Q: The target is a PKD domain-containing protein from Mycobacteriaceae.

Target sequence: MHVVAFAAARKAVLEEAGGVTAEGFPMTSCYVESLPSQITVPLVLAVHAQGGSDYEPRRFIVAKSPEGERVGLLEFAWQWPDNPGLPVKFRVFAHHLPITVYSAGVYSVGLYSDPDGAQAEFEFPLPVLRLNPLTGVLQN

Starting minibinder sequence: MYIEIEFFEKDGLRRILIRVYERGRRRRRAFIEIIVIINLPERIIEVIIRRRRRNELIILRIYLF

Predicted complex (target, then binder):
């Protein structure tokens, strides 16, 4: 299984006809008004695989704090039949990951085959920044 | 379309069953069924999504921290 795209968005919606509509993709920063906070991060994940395998995949999306603590975990599994007459298959997800945020900093979001694994199959940074609610100015 | 929502308890866990039906269809089955299982002892919310039209099954487990 290969990752085509894996990143956060301000908004991501799985379309009934297939695919994902996204705004603010990829998200380069996430803003919070207070700490601690619980936020929900929209995620776009697009994957492909060669037909003849990967019929019931299972994966984990793990968010980690700047200190390396897990602050979000989503396990997901799906049925992935082959496309008739095609040697490849695609799957697109619009996941929403709840994350507990205790501090500003650079969080990581990774895709794992095992939630206890040391190495992500794919990962990206997610900077979390605090805004002053009275002025709209960034705070550390 | 119309939506049926049922709250119930099974095996000691609260559950939400959501069924979505197509408007104007004579059918015994919903085209989308979602079961939400709230497992507070294990700190998990499990979501099982079945879409009949696409013959799709997705299982999600959201961990609470």
């Amino acid at each position: 299984m290969h990752v085509v795209a894996f990143a956060a968005a301000r908004k991501a919606v799985l379309e009934e006809a297939g695919g994902v509509t996204a705004e603010g993709f990829p998200m380069t920063s996430c803003y919070v008004e207070s700490l601690p906070s619980q936020i929900t991060v929209p995620l776009v994940l697009a994957v492909h695989a060669q037909g003849g395998s990967d019929y019931e995949p299972r994966r984990f999306i793990v968010a980690k704090s700047p200190e390396g603590e897990r602050v979000g975990l989503l396990e997901f599994a799906w049925q992935w039949p082959d496309n008739p007459g095609l040697p490849v298959k695609f799957r697109v997800f619009a996941h929403h990951l709840p994350i507990t945020v205790y501090s500003a900093g650079v969080y990581s979001v990774g895709l794992y085959s095992d939630p206890d694994g040391a190495q992500a199959e794919f990962e990206f940074p997610l900077p979390v920044l605090r805004l002053n609610p009275l002025t709209g100015v960034l705070q550390n | 379309m119309y939506i049926e929502i049922e709250f119930f308890e099974k095996d000691g866990l609260r559950r939400i069953l959501i069924r979505v039906y197509e408007r104007g269809r004579r059918r015994r089955r919903a085209f989308i069924e979602i079961i939400v299982i709230i497992n507070l002892p294990e700190r998990i919310i499990e979501v099982i999504i079945r879409r009949r039209r696409r013959n799709e099954l997705i299982i999600l487990r959201i961990y609470l921290f």

All structures and outcomes here are computed predictions, with no binding measured.

Assume the binder changes from R to N at position 61. Is binding predicted to drop?

A: Yes, it is predicted to drop sharply. Binder R61, in strand 5, pairs its backbone with target E75, rests against that residue and forms a salt bridge to it. With asparagine, the binder has no reliable placement on the target. A short, neutral side chain probably cannot replace arginine's reach and charge. The starting design remains the baseline.

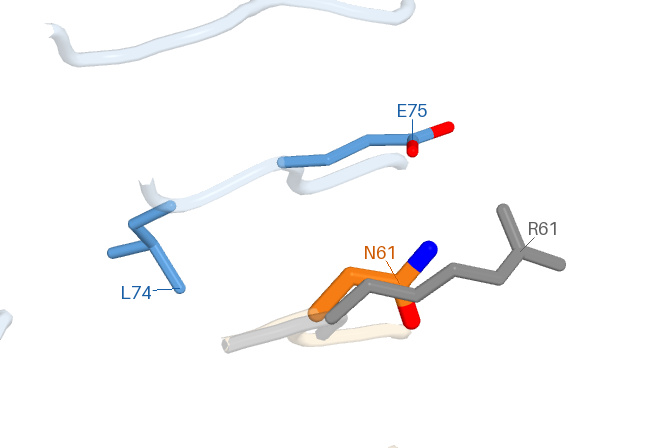
R to N at position 61, overlaid on the earlier pose, with the old side chain gray, the new one orange and target L74 and E75 blue. Here and below, any dashes link polar atoms that lie close in one sampled model; the text goes by what most predictions agree on, which may be fewer bonds.

Q: How does a candidate with M to E at position 1 and L to I at position 60 stack up against the baseline?

A: It is predicted to come out ahead, and becomes the baseline. In strand 5, binder L60 touches target L74 and F76, whereas I60 touches L74 and H95. Binder I62 also gains contact with target L74, while binder R53 loses its salt bridge to target E16. Position 1 makes no lasting contact either way. Isoleucine's preference for strands may help, but neither substitution is tested alone.

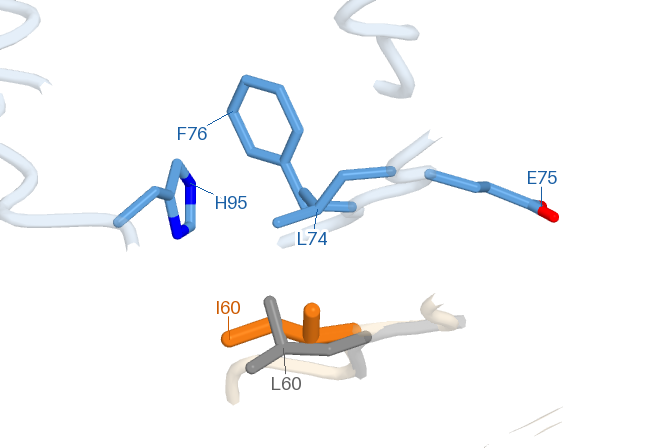
L to I at position 60, with target L74, E75, F76 and H95.

Q: Take L to N at position 57, R to S at position 61 and I to Y at position 62. Is that a gain, a loss or neutral?

A: A large predicted loss, so the baseline stays. In the baseline, binder L57 lies against target Q79, binder R61 bridges to target E75, and binder I62 meets target L74 and P98. The candidate cannot be placed with confidence. Losing the arginine may be enough, though the other substitutions could contribute.

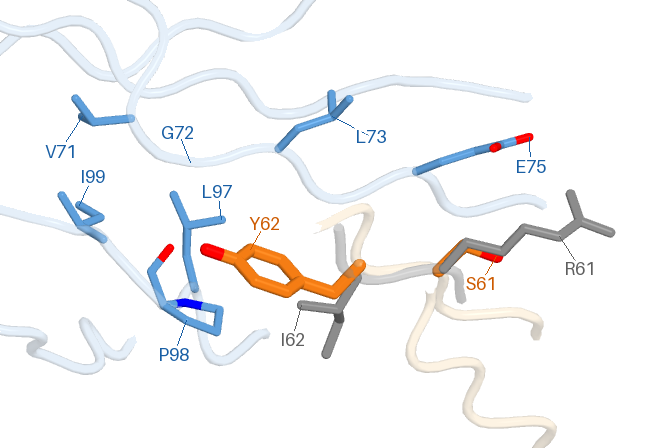
I to Y at position 62 and R to S at position 61, overlaid on the earlier pose near target L73, E75 and P98.

Q: Is the effect of R to Y at position 61 on affinity positive, negative or null?

A: Strongly negative in the prediction, so R61 stays. No dependable bound arrangement emerges. Tyrosine removes a positive charge that sits close to the target's own R58, but also gives up the salt bridge to target E75. Bulk and a hydroxyl group appear to be no substitute for that pairing.

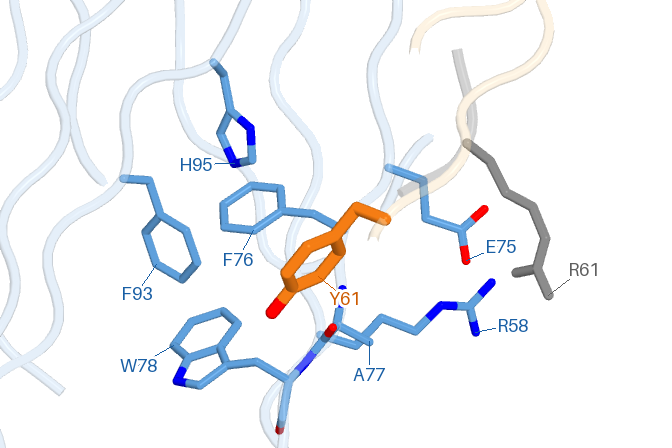
R to Y at position 61, overlaid on the earlier pose near target R58, E75 and F76.

Q: Suppose R to K at position 54 and I to K at position 58 are introduced. Is binding predicted to drop?

A: Yes, it is predicted to drop, and neither is kept. Loop position 54 only grazes target E16 with either residue. Binder K58 still leans on target F93, as I58 does, but brings a positive charge near target R91. Repulsion there is a plausible cause.

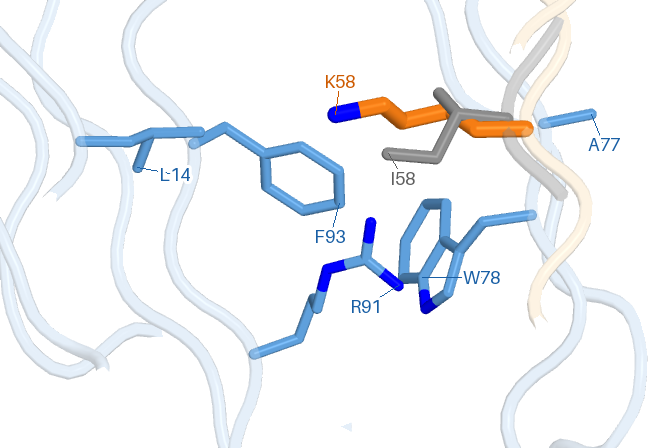
I to K at position 58, with target W78, R91 and F93.

Q: How does Y to F at position 63 compare with the baseline on binding?

A: Roughly level in the prediction, and the baseline keeps Y63. Both rings rest on target L73, and both backbones hydrogen bond to it. Phenylalanine loses the hydroxyl's hydrogen bond to target E75, which therefore seems to add little.

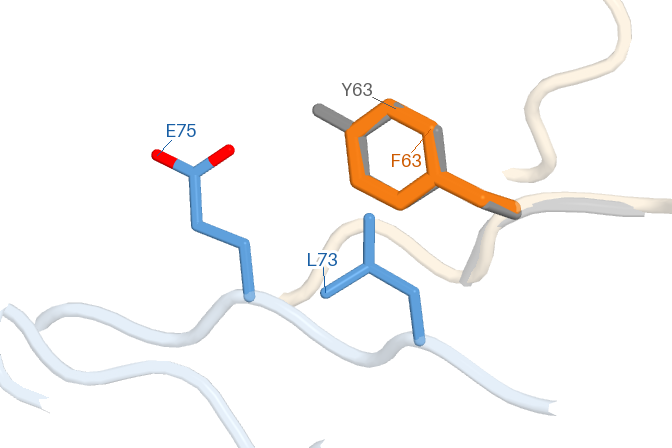
Y to F at position 63, with target L73 and E75.

Q: Would you label K to R at position 10, F to R at position 31 and V to I at position 47 a gain, a loss or neutral?

A: A predicted gain, and all three enter the baseline. In strand 3, binder F31 only brushes target E16, while R31 forms a salt bridge with it. Binder I58 also picks up target W78. Positions 10 and 47 have no consistent target contact, so the new charge pair is the likeliest explanation, although it is not isolated.

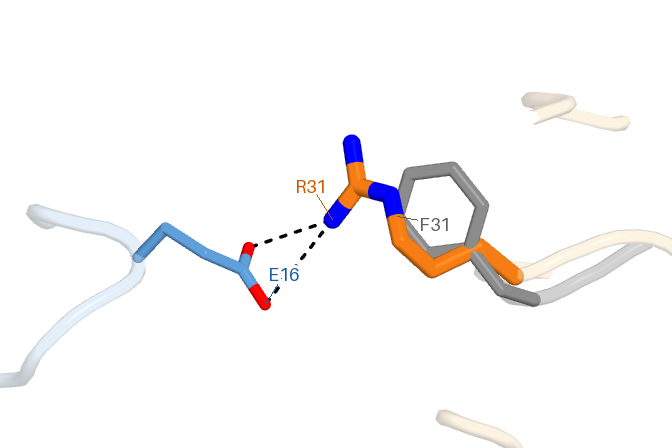
F to R at position 31, with target E16.

Q: Does L to Y at position 57 have a positive, negative or null effect on affinity?

A: About null, as computed, so L57 stays. Either residue lies against target Q79 and keeps the backbone hydrogen bond to it, while binder I58 loses a contact with target R91. The larger ring finds no new partner, which may be why it adds nothing.

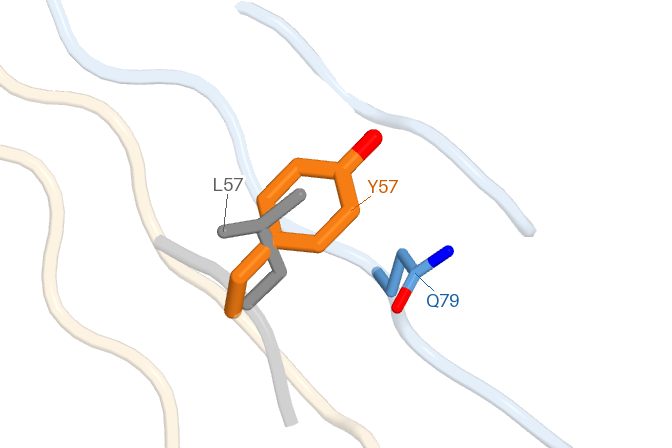
L to Y at position 57, with target Q79.

Q: Assume R to Y at position 31 and F to P at position 65. Is binding expected to fall?

A: Yes, it is expected to fall, and the baseline holds. Binder Y31 hardly reaches target E16, so the salt bridge is gone. At the binder's tail, F65 covers target R70, V71, G72 and L73, whereas proline merely skims target Q38 and T100. Either change could be responsible.

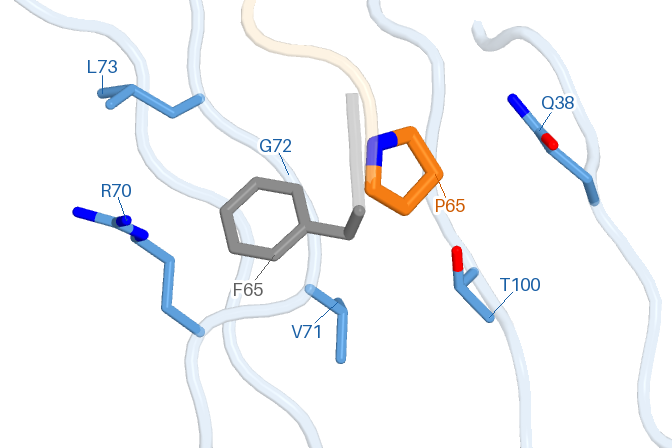
F to P at position 65, with target Q38, R70 to L73 and T100.

Q: Where does F to W at position 65 stand against the baseline?

A: Behind it on predicted binding, so F65 stays. Tryptophan retains target R70 and L73 but loses V71 and G72, while binder R31 gains some packing against target E16. The larger ring may fit this patch less comfortably.

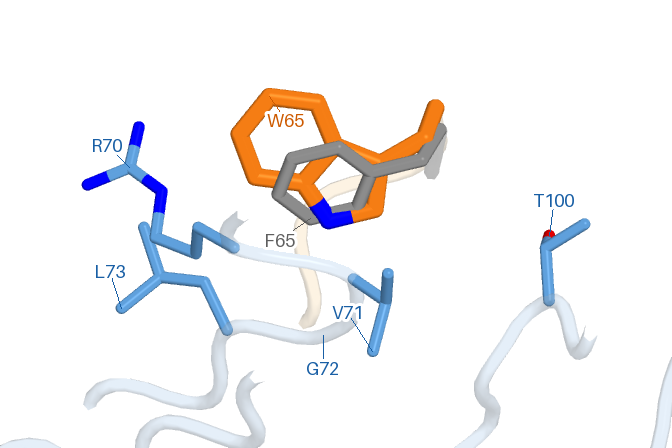
F to W at position 65, with target R70, V71, G72 and L73.

Q: Is I to T at position 58 a gain, a loss or neutral for binding?

A: A large predicted gain, and this candidate becomes the baseline. Binder I58 sits against target W78, R91 and F93. Threonine keeps the F93 contact and hydrogen bonds to R91. It retains a branched shape suited to a strand while adding a hydroxyl, which probably makes a better neighbor for that arginine. Elsewhere, binder R31 settles against target E16, and binder R51 gains contact with target L14 and a hydrogen bond to the backbone of target E15.

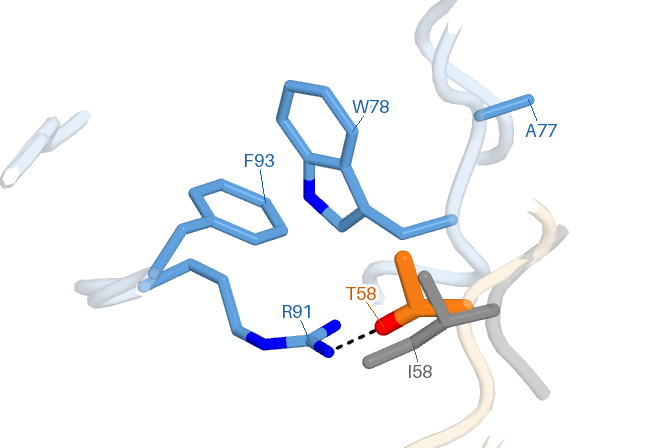
I to T at position 58, with target A77, W78, R91 and F93.

Q: With P to R at position 41 and E to D at position 56, is the effect positive, negative or null?

A: Negative for predicted affinity, so neither is kept. Loop position 41 has no stable target contact either way. Binder D56 keeps the salt bridge to target R91 but no longer lies along it, perhaps because aspartate is shorter. Binder R51 lets go of target L14 and E15, and binder R54 of target A17. New contacts from binder L57 to target Q79 and binder T58 to target W78 apparently do not compensate.

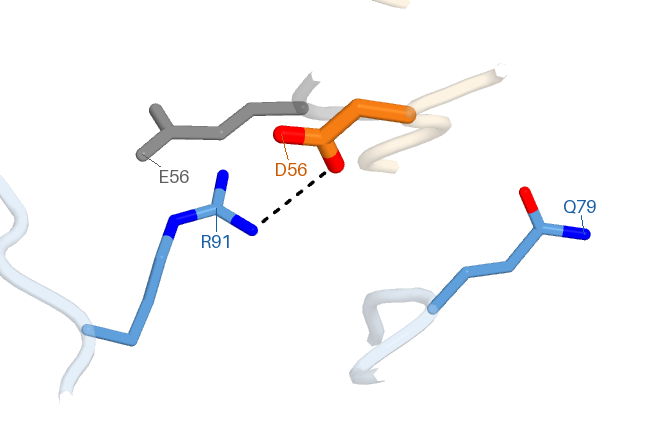
E to D at position 56, with target Q79 and R91.

Q: Suppose R to K at position 31 comes with F to Q at position 65. Is binding predicted to drop?

A: No, it is predicted to stay about level, and the baseline is unchanged. Lysine preserves the salt bridge to target E16, with less packing. Glutamine gives up the ring's contacts and only grazes target V71, G72 and T100. Those contacts thus seem dispensable here, so lost packing alone does not explain the tryptophan result.

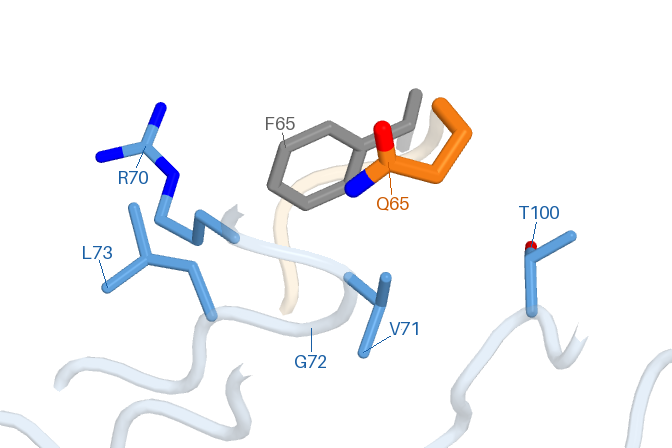
F to Q at position 65, with target R70 to L73 and T100.

Q: How does a candidate with R to L at position 54, R to G at position 61 and Y to F at position 63 stack up?

A: Far behind in the prediction, and it is set aside. It has no convincing position on the target. The substitutions remove the side chain that bonds to the backbone of target A17 and both side chains that bond to target E75. Given the earlier single substitutions at positions 61 and 63, losing binder R61 is the main suspect.

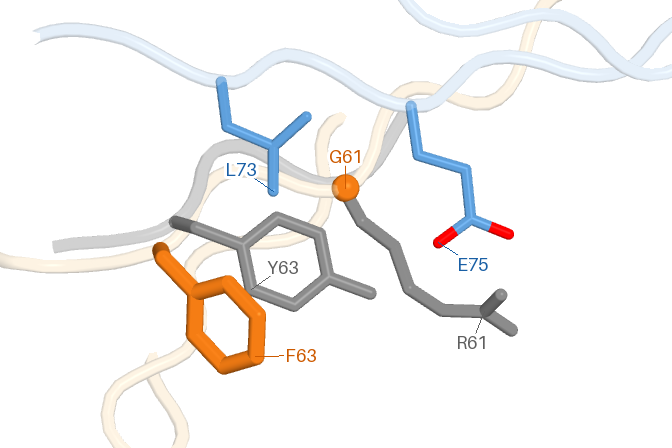
R to G at position 61 and Y to F at position 63, overlaid on the earlier pose near target L73 and E75.

Q: How would you label I to P at position 59: gain, loss or neutral?

A: A large predicted loss, so I59 stays. Binder I59 pairs backbone to backbone with target A77, and the proline candidate yields no trustworthy complex. Proline lacks an amide hydrogen and restricts the backbone, so it probably disrupts the strand pairing.

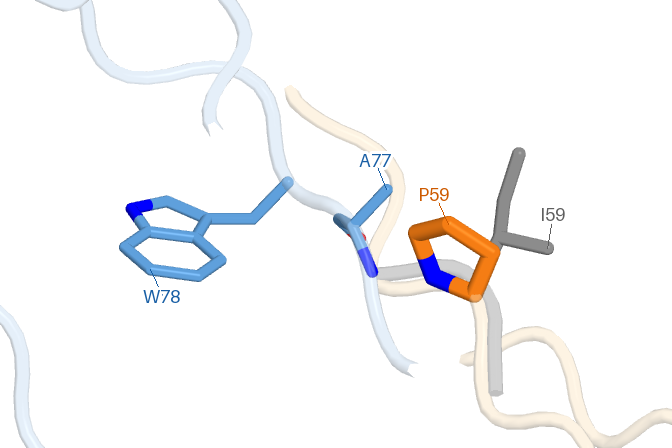
I to P at position 59, overlaid on the earlier pose near target A77 and W78.

Q: Is the combined effect of I to V at position 59 and R to E at position 61 positive, negative or null?

A: Strongly negative for modelled affinity, and the baseline stands. The binder's placement becomes uncertain. Valine should be able to keep the backbone bond to target A77, whereas glutamate would face target E75 with a like charge, making it the more probable cause.

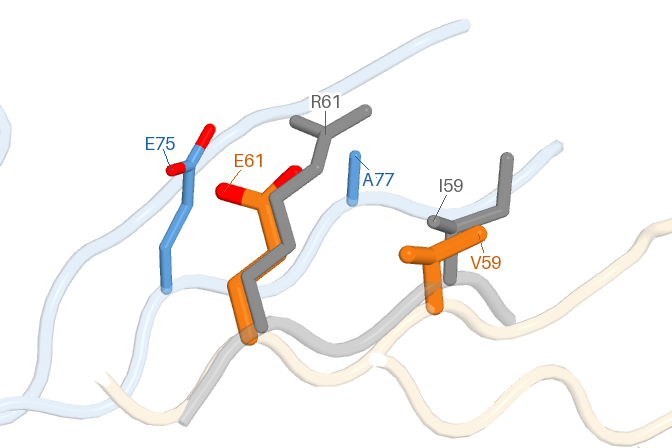
R to E at position 61 and I to V at position 59, overlaid on the earlier pose near target E75 and A77.

Q: Assume R to K at position 51, R to M at position 54 and E to F at position 56. Is binding predicted to weaken?

A: Yes, it is predicted to weaken, and none is kept. Binder K51 loses target L14 and E15, and binder M54 loses target A17. Binder F56 meets target P81 but gives up the salt bridge to R91. Among other shifts, binder T58 trades target F93 for W78, and binder E1 approaches the like-charged target E16. Several polar links vanish together, so no single substitution can be blamed.

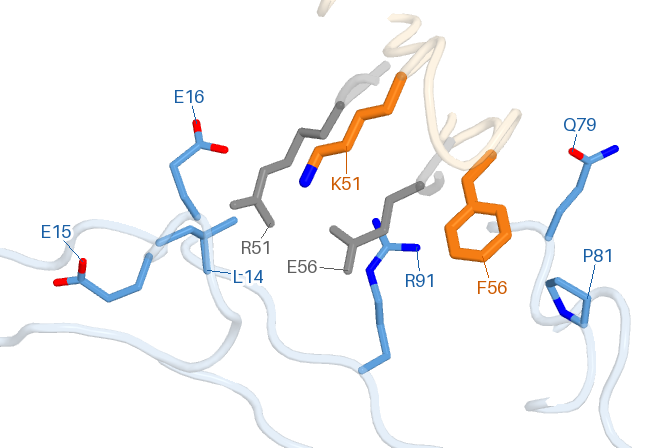
E to F at position 56 and R to K at position 51, with target L14, E15, P81 and R91.

Q: How do V to I at position 36 and T to V at position 58 fare against the baseline?

A: They fall behind it in the prediction and are not kept. Position 36 makes no lasting target contact. Binder V58 resembles threonine in shape but cannot hydrogen bond to target R91 through its side chain, and only brushes target F93. Binder R51 again loses target L14 and E15, although binder R54 gains a bond to the backbone of target E16. Together with the isoleucine comparison, this suggests the hydroxyl matters.

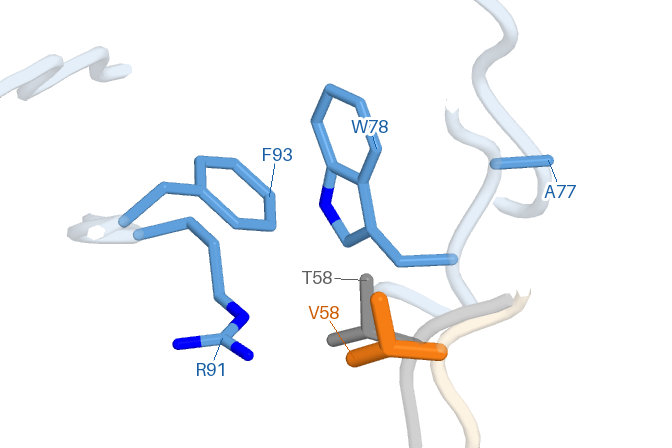
T to V at position 58, with target A77, W78, R91 and F93.

Q: Which design is best overall?

A: The one combining M to E at position 1, K to R at position 10, F to R at position 31, V to I at position 47, I to T at position 58 and L to I at position 60. It is predicted to bind far better than the start, with a confidently modelled interface.

Final sequence: EYIEIEFFERDGLRRILIRVYERGRRRRRARIEIIVIINLPERIIEIIIRRRRRNELTIIRIYLF

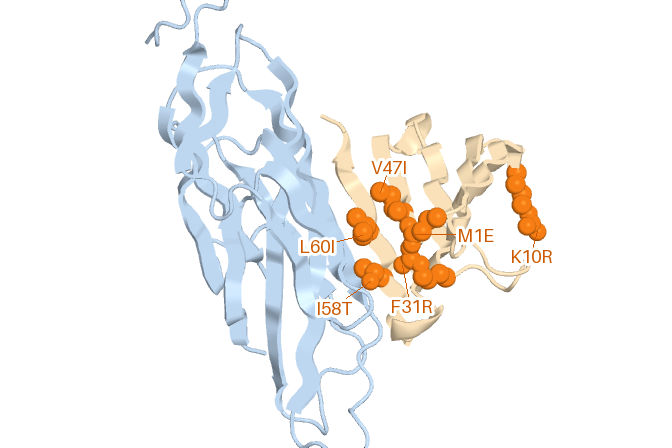
The whole final complex, with the target pale blue, the binder pale orange and the side chains that differ from the start as orange spheres.

Q: What does this target want from a binder?

A: The predictions favor an unbroken strand whose positions 57, 59, 61 and 63 pair with the backbone of target Q79, A77, E75 and L73. Along it, they favor arginine at 61 for target E75, glutamate at 56 and threonine at 58 for target R91, and isoleucines at 60 and 62 against target L74, H95 and P98. Beside the strand, they favor a positive residue at 31 for target E16, and arginines at 51 and 54 reaching the backbone of target E15 and A17.

There is some latitude in the binder: tyrosine at 57, phenylalanine at 63, and glutamine at 65 alongside lysine at 31 all come out about level. The predictions argue most strongly against replacing R61 or putting proline at 59, and also disfavor tryptophan at 65 and a positive or purely hydrophobic side chain at 58.